The target is a bacterial DUF86 domain-containing protein.

Target sequence: MKPGPDADRVYLAHMLECIARIDEYVEGDEGKFRSSRLIQDAVIRNLQTLAESSQRLSEVIKAGESQVPWRAISGFRNILVHDYLGVDVDSVWQVVKRELPPLQAALARMRGEKQGTTVGQK

Starting minibinder sequence: SEEDLKDLEEFEKLIESEGVTNAIVAWAFIFVKLIVKSGLGLSLKDLRAIESDVKASDPKMYKPMKKNFKALEKVIKAQ

Modelled complex:
């Protein structure tokens, strides 16, 4: 698939969906994450999909958010695919807690959601 | 190696004391930690790309991380 605005839109949506699922699974509860292999596996699976989708984004749209560590995220997918069971849970939690929120905000900006605050909807 | 682990520990203290605000540095450190502690594979190409991004985005934090990147390069080449 060639890069372009339509493809970028699809991959941005996929990445945001992965983040939303991770948030749903962990609910900000570090203890829950650390004590459950099931939750850890689900989070790692969504991080793999997130990272893979980021590899498909065009260089043009990535240039607009240069503070996002695009190449590190891409490399992270390779680690997660090859050795996810040996992945340090402290490092995964660091990504979830500290790095996903600013990434989510950047992805929303790239989709043009800065004006899409839905105030007044239930 | 034990020198690599010691360098990693010193960098962890620096991050804790200053607080990491640069996502590129934060993700790179997560990588370094994963590889050093778990021996997980990373391509030399990916390592060099990550190092380049850290150097460009935060040269101050790159300076203490440089040893970690050099040590990881040797580990990868030995695989």
């Amino acid at each position: 698939m060639k890069p372009g605005p339509d493809a970028d839109r699809v991959y941005l949506a996929h990445m945001l969906e992965c983040i939303a699922r991770i948030d749903e699974y962990v609910e900000g509860d570090e203890g829950k994450f650390r004590s459950s292999r099931l939750i850890q596996d689900a989070v790692i699976r969504n991080l793999q999909t997130l990272a893979e989708s980021s590899q498909r984004l065009s260089e043009v749209i990535k240039a607009g958010e240069s503070q996002v560590p695009w190449r590190a995220i891409s490399g992270f997918r390779n680690i997660l695919v090859h050795d996810y069971l040996g992945v340090d849970v402290d490092s995964v939690w660091q990504v979830v807690k500290r790095e996903l929120p600013p990434l989510q905000a950047a992805l929303a900006r790239m989709r043009g959601e800065k004006q899409g605050t839905t105030v007044g909807q239930k | 190696s034990e020198e690599d682990l010691k360098d990693l520990e010193e960098f962890e203290k620096l991050i804790e004391s200053e607080g990491v605000t640069n996502a590129i540095v934060a993700w790179a450190f997560i990588f370094v930690k994963l590889i050093v502690k778990s021996g997980l594979g990373l391509s030399l190409k990916d390592l060099r790309a990550i190092e380049s991004d850290v150097k460009a985005s935060d040269p101050k934090m790159y300076k203490p991380m440089k040893k970690n990147f050099k040590a990881l390069e040797k580990v990868i080449k030995a695989q």

All structures and changes in binding described here were computed from predicted interfaces, and none was measured.

## Variant 1

A23M+G41R was predicted to improve binding over the starting design. In binder helix 2, Ala23 had touched only the target's Pro69, whereas the longer, flexible methionine also reached Gln67, Val68, Pro102 and Leu103. The binder's loop residue 41 merely grazed target Ile79 and Asp83, as either glycine or arginine. Methionine therefore seemed the likelier contributor, though neither mutation was tested alone. Both were carried forward as the reference.

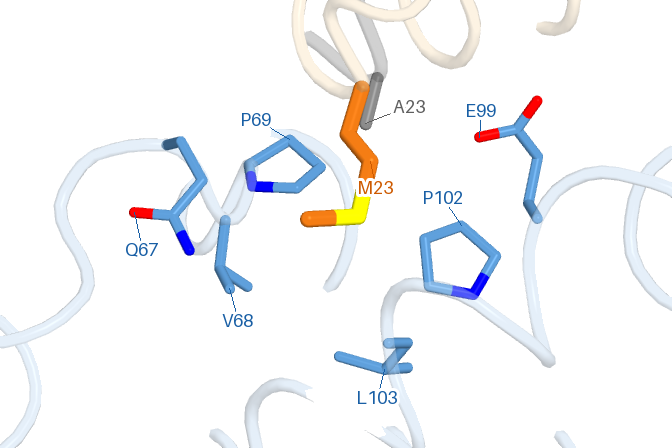
A23M beside target Gln67, Val68, Pro69, Pro102 and Leu103, with the old side chain gray, the new one orange and target residues blue. Only one of the repeated predictions is pictured each time, with dashes for its possible hydrogen bonds; the description keeps to bonds found in a majority of the models.

## Variant 2

With M23W+D46Q, the design ranked far lower than the reference. No reliable complex emerged, so there were no new contacts to inspect. A rigid indole may not fit where methionine lay against target Pro69 and Pro102, and glutamine in helix 3 may have disturbed the hydrogen bond from binder Asp46 to target Asn78.

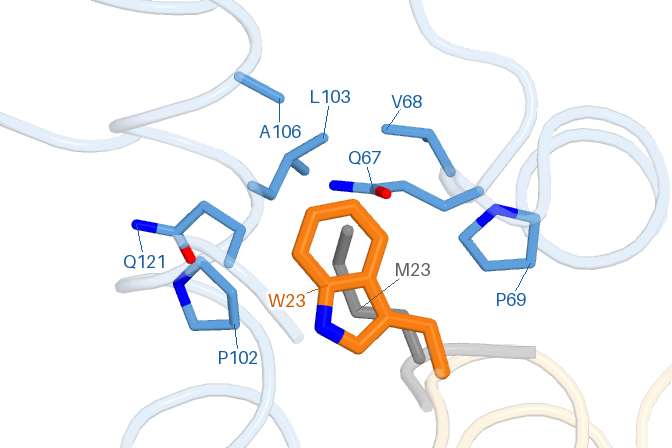
M23W among target Gln67, Val68, Pro69, Pro102 and Leu103.

## Variant 3

K45E+A49E underperformed in silico. Position 45 of binder helix 3 made no lasting contact before or after, while Glu49 kept alanine's packing against target Arg71 and added a salt bridge. Binder Ala26 also settled against target Glu99, but the binder's Leu40 lost target Gly86 and Val87, and its Ile50 lost Ala72. The lost packing may have outweighed the new charge pair.

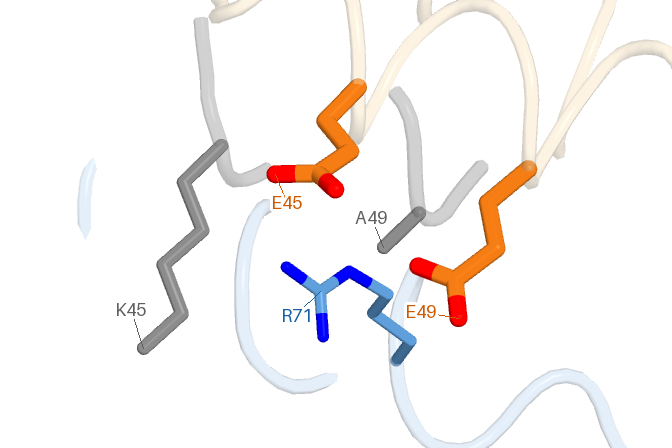
K45E+A49E with target Arg71.

## Variant 4

A26N+D53Y was predicted to impair binding severely, and the binder could not be placed with confidence. In the reference, binder Ala26 only brushed target Glu99, while binder Asp53 formed a salt bridge with target Arg71. A bulky, neutral tyrosine cannot supply that charge, a plausible cause, although the asparagine may share the blame.

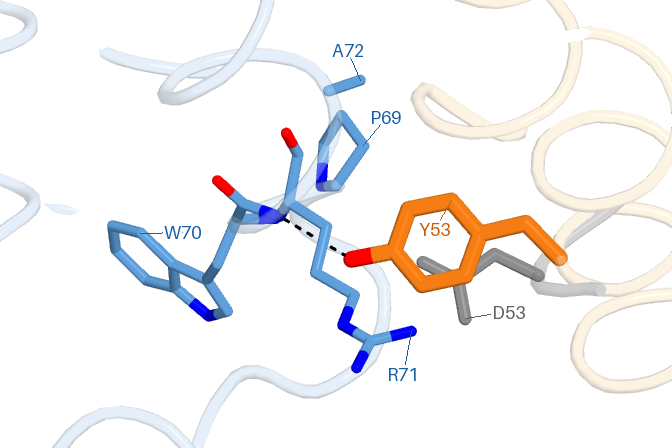
D53Y near target Pro69, Trp70, Arg71 and Ala72.

## Variant 5

The modelled interface deteriorated with D46P+A49T. Binder Thr49 still lay against target Arg71, but proline gave up the hydrogen bond to target Asn78 and, lacking a backbone amide hydrogen, may also have strained helix 3. Binder Ala26 again gained target Glu99, while Leu40 in the binder loop lost target Gly86 and Val87.

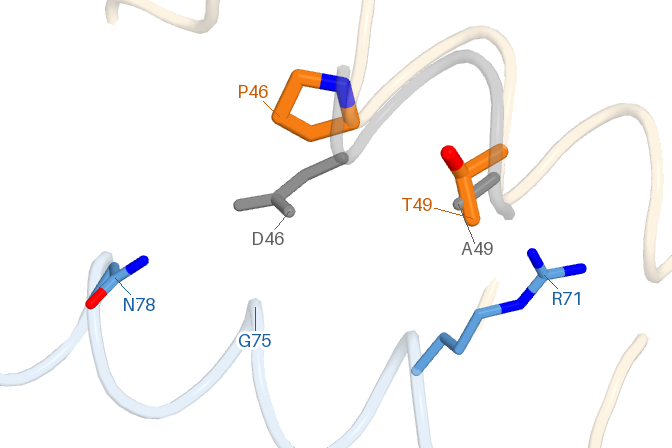
D46P+A49T alongside target Arg71, Gly75 and Asn78.

## Variant 6

I24K+S38H ranked lower than the reference. Binder Lys24 retained isoleucine's contacts with target Gln67 and Pro69 and added a hydrogen bond to the Ser66 backbone. At binder position 38, histidine traded serine's hydrogen bond to the target's Gly86 backbone for one to Asp88. Binder Met23 lost target Gln67, and the new polar contacts may not have repaid the cost of shedding water.

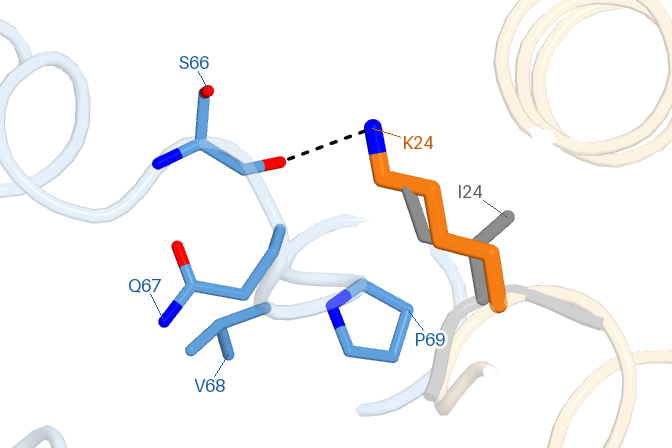
I24K next to target Ser66, Gln67, Val68 and Pro69.

## Variant 7

On its own, A49E was predicted to impair binding. The salt bridge to target Arg71 formed again, as did the contact between binder Ala26 and target Glu99. However, binder Ser38 lost its hydrogen bond to target Gly86, and binder Leu40 lost its packing on target Gly86 and Val87. Accommodating glutamate in place of a small alanine apparently shifted the binder at the expense of contacts elsewhere.

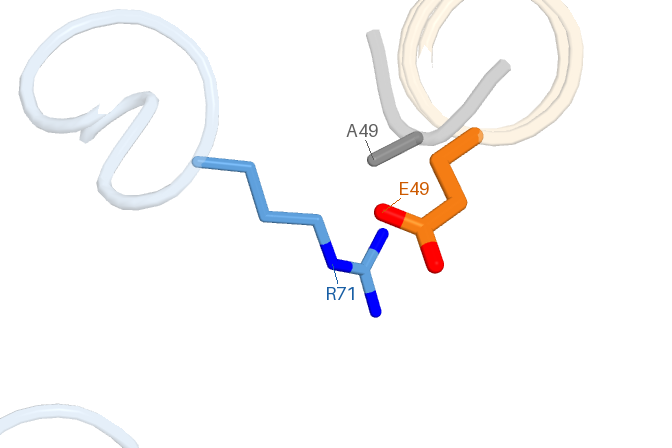
A49E beside target Arg71.

## Variant 8

K37R left the modelled interface about as good as before and was not kept. Lysine in binder helix 2 already paired with target Asp90, and arginine's broader charged group bridged to Asp88 as well. The extra salt bridge brought no evident gain, perhaps because water competes well for such charges.

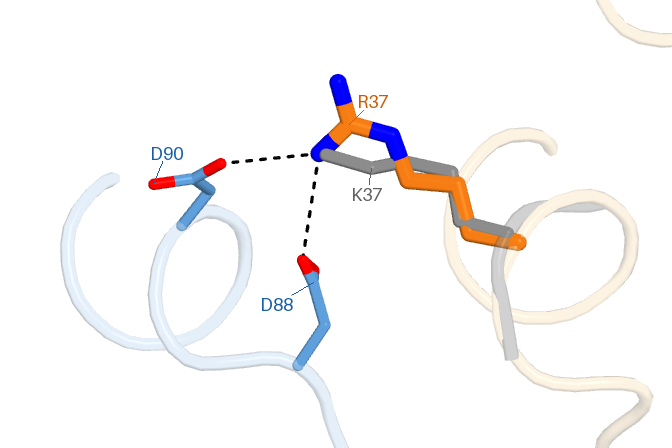
K37R with target Asp88 and Asp90.

## Variant 9

E12M+I30V underperformed the reference in silico. Position 12, in binder helix 1, had no persistent target contact in either form. Binder Val30 touched target Gln94 and Val95 as isoleucine had, but with one carbon fewer, and binder Met23 lost target Leu103. Looser packing could explain the result, though an indirect effect from helix 1 remained possible.

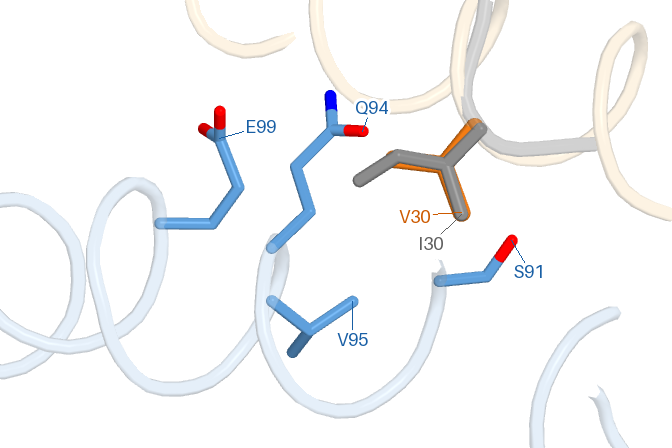
I30V facing target Ser91, Gln94, Val95 and Glu99.

## Variant 10

L34Y ranked far lower and yielded no trustworthy binding geometry. Leu34 in binder helix 2 had rested against target Phe76 and Ser91. Tyrosine's long, rigid ring and polar tip were probably more than that space could accept.

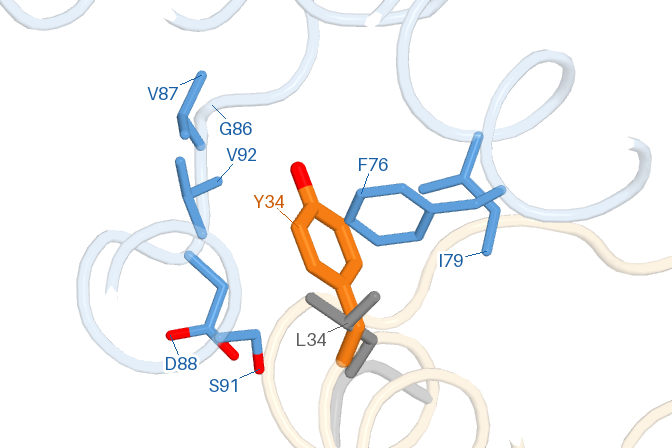
L34Y among target Phe76, Ile79, Val87 and Ser91.

## Variant 11

M23Y+A49E was predicted to impair binding greatly, leaving the binder's placement uncertain. A49E alone had done less harm, which pointed to an added cost from tyrosine. As with tryptophan, an aromatic ring at binder position 23 may be unable to follow the surface around target Pro69 and Leu103 as methionine did.

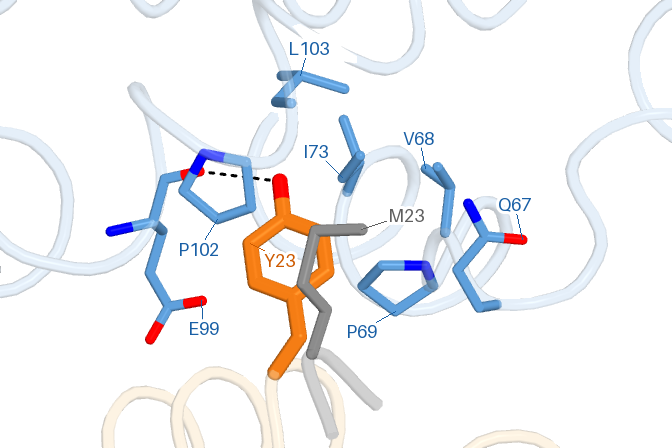
M23Y near target Gln67, Val68, Pro69, Pro102 and Leu103.

## Variant 12

The pair I24S+R41V underperformed by a wide margin in silico, with no dependable model of the complex. Small, polar serine would remove much of the surface that binder Ile24 presented to target Gln67 and Pro69. Binder Arg41 had made only glancing contact, but a branched valine could have altered the loop's shape.

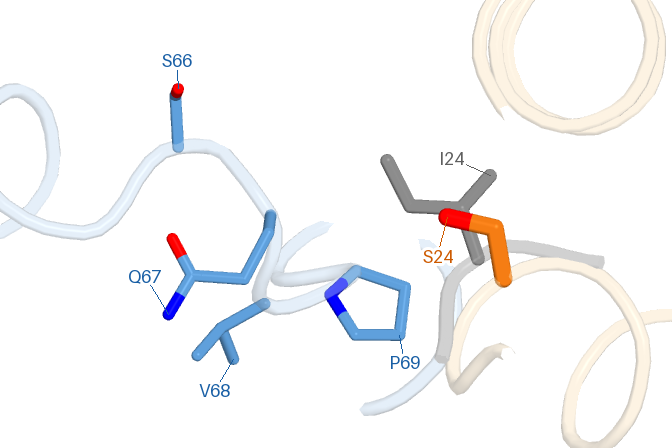
I24S beside target Ser66, Gln67, Val68 and Pro69.

## Variant 13

With F11M+A26R, the modelled interface improved greatly. Where binder Ala26 had scarcely reached target Glu99, arginine packed against it and formed a salt bridge, despite the like charge of target Arg98 nearby. Binder Arg41 gained a backbone hydrogen bond to target Asp83, although the binder's Met23 lost target Leu103 and its Ser38 lost the bond to Gly86.

Position 11 in binder helix 1 had no stable target contact before or after. The new charge pair was thus the most direct explanation, but it was not isolated. This variant became the reference.

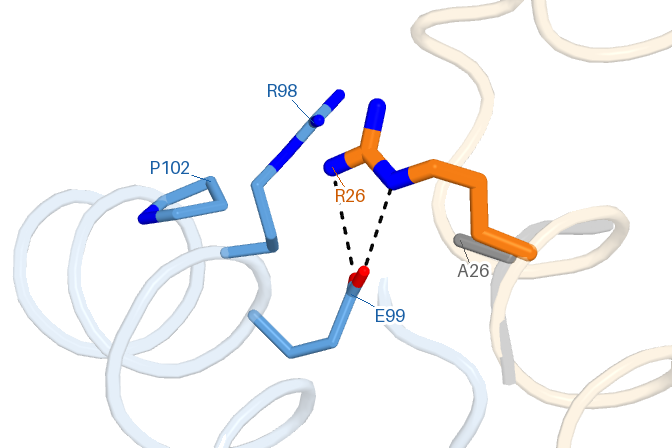
A26R with target Arg98, Glu99 and Pro102.

## Variant 14

I24M+A49T ranked lower than the new reference. Binder Met24 kept target Pro69 but lost Gln67, and the neighbouring binder Met23 also lost Gln67 while regaining Leu103. Binder Thr49 stayed against target Arg71, yet the hydrogen bond from binder Asp46 to target Asn78 disappeared. Either change in side-chain shape could have loosened the fit.

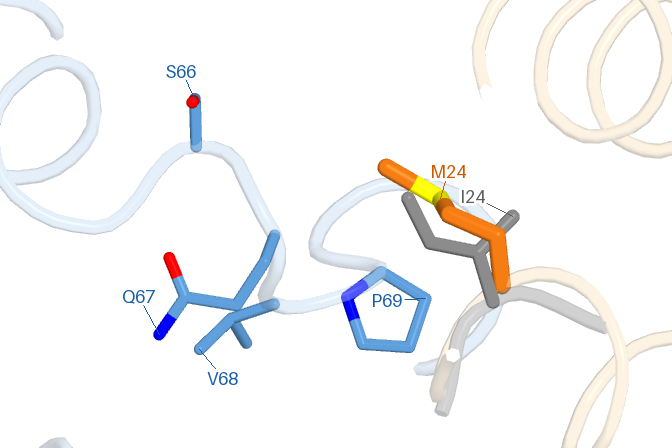
I24M alongside target Ser66, Gln67, Val68 and Pro69.

## Variant 15

L42A far outperformed the reference in silico. Neither the reference's leucine nor the new alanine at this binder loop position held a steady target contact, so the effect appeared indirect. Binder Leu34, Asp46 and Ile50 gained packing on target Ile79, Gly75 and Arg71, respectively. Meanwhile, binder Phe31 lost target Ala72 and Phe76, and binder Leu34 lost target Ser91.

A smaller loop residue may have let helices 2 and 3 settle differently, but these exchanges did not clearly explain so large a gain. The mutation was added to the reference.

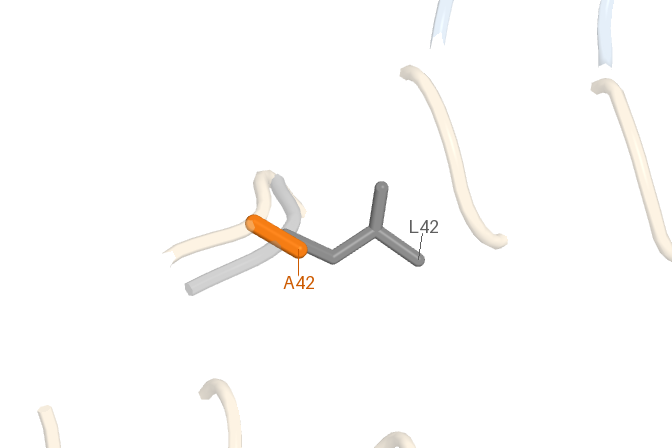
L42A, with no target residue close enough to be drawn.

## Variant 16

L34T+D53Q was predicted to impair binding. Binder Thr34 exchanged leucine's hydrophobic contacts with target Phe76 and Ile79 for a hydrogen bond to Ser91. Binder Gln53 still touched target Arg71 but could not form aspartate's salt bridge, and binder Leu40 lost target Ile79. Both mutations gave up well-matched chemistry, so either could have been responsible.

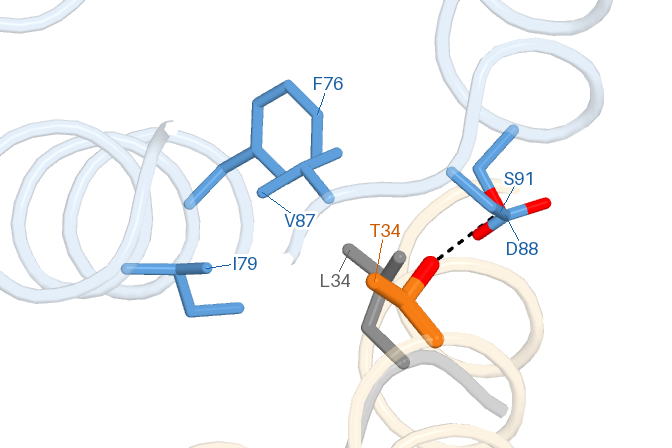
L34T near target Phe76, Ile79, Val87 and Ser91.

## Variant 17

After I30W+F31Q, the modelled interface deteriorated. Binder Trp30 kept isoleucine's contacts, reached target Ser91 and hydrogen-bonded to Glu99. Binder Gln31 kept target Gly75 and bonded to the Phe76 backbone, but lacked phenylalanine's contact with Ile79. Elsewhere, binder Trp27 and Leu34 gained packing while Leu40 and Asp46 lost some. Placing an amide on a hydrophobic patch, or crowding helix 2 with another indole, may have cost more than the added contacts returned.

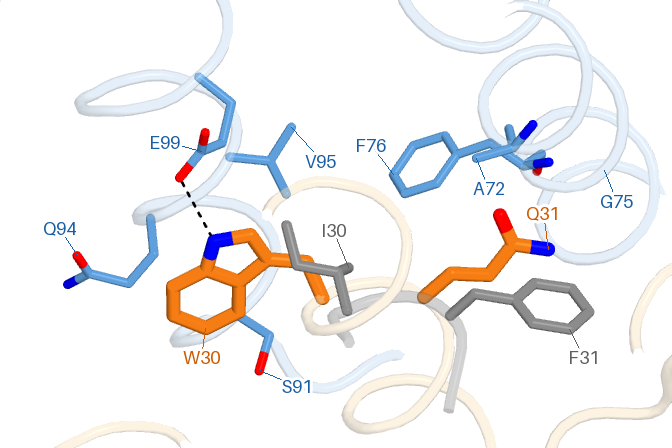
I30W+F31Q facing target Gly75, Phe76, Ser91, Gln94, Val95 and Glu99.

## Variant 18

L34V ranked about level with the reference and was not adopted. Binder Val34 leaned on target Val87 instead of Phe76 and Ile79. One hydrophobic contact seemingly stood in for the others, suggesting that this position tolerated a smaller aliphatic residue.

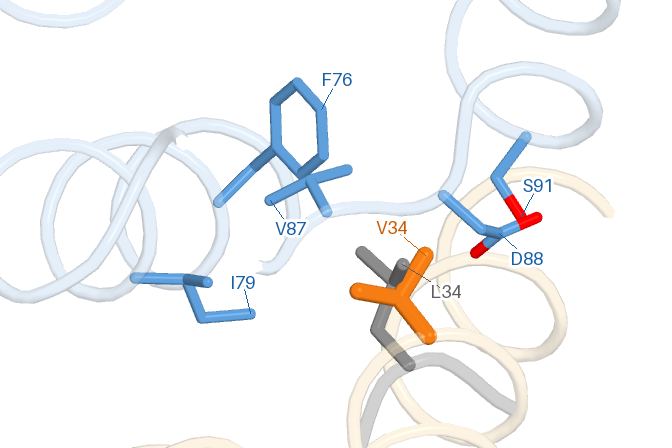
L34V among target Phe76, Ile79, Val87 and Ser91.

## What the predictions favor

The best design was variant 15, which carried F11M+A23M+A26R+G41R+L42A. It ranked far higher than the start and had a confidently predicted interface.

Final sequence: SEEDLKDLEEMEKLIESEGVTNMIVRWAFIFVKLIVKSGLRASLKDLRAIESDVKASDPKMYKPMKKNFKALEKVIKAQ

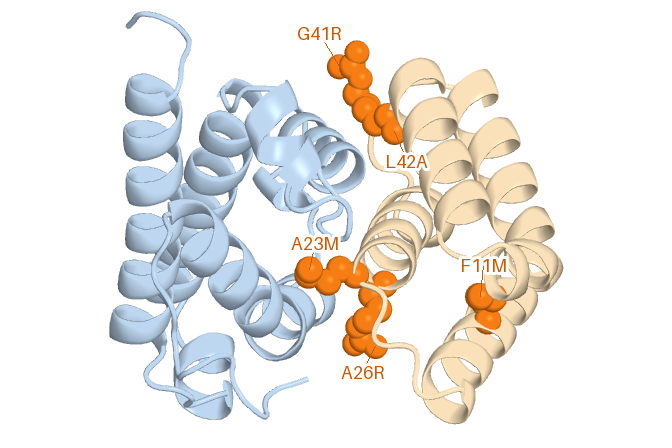
The whole final complex, with the target pale blue, the binder pale orange and side chains that differ from the start as orange spheres.

The predictions favor a largely hydrophobic face on binder helix 2. Flexible Met23 and branched Ile24 cover the region around target Pro69, and binder Trp27 spans target Ile73, Phe76 and Val95. Binder Ile30 meets target Gln94 and Val95, while Phe31 and a modest aliphatic residue at binder position 34 cover the patch around target Ile79.

Around that face, they favor binder Arg26 opposite target Glu99, binder Asp53 opposite target Arg71, and binder Asp46 as a hydrogen-bond partner for target Asn78. In the binder loop, Leu40 supplies packing, Arg41 makes a backbone hydrogen bond, and alanine is preferred to leucine at 42.

The binder substitutions to avoid are tyrosine at 34 and glutamate at 49, where alanine fared best. Paired mutations also argue, less directly, against aromatics at 23, polar residues at 24 or 31, and replacing either aspartate at 46 or 53. An added salt bridge or hydrogen bond did not reliably improve predicted binding, so each is best weighed against the packing it displaces.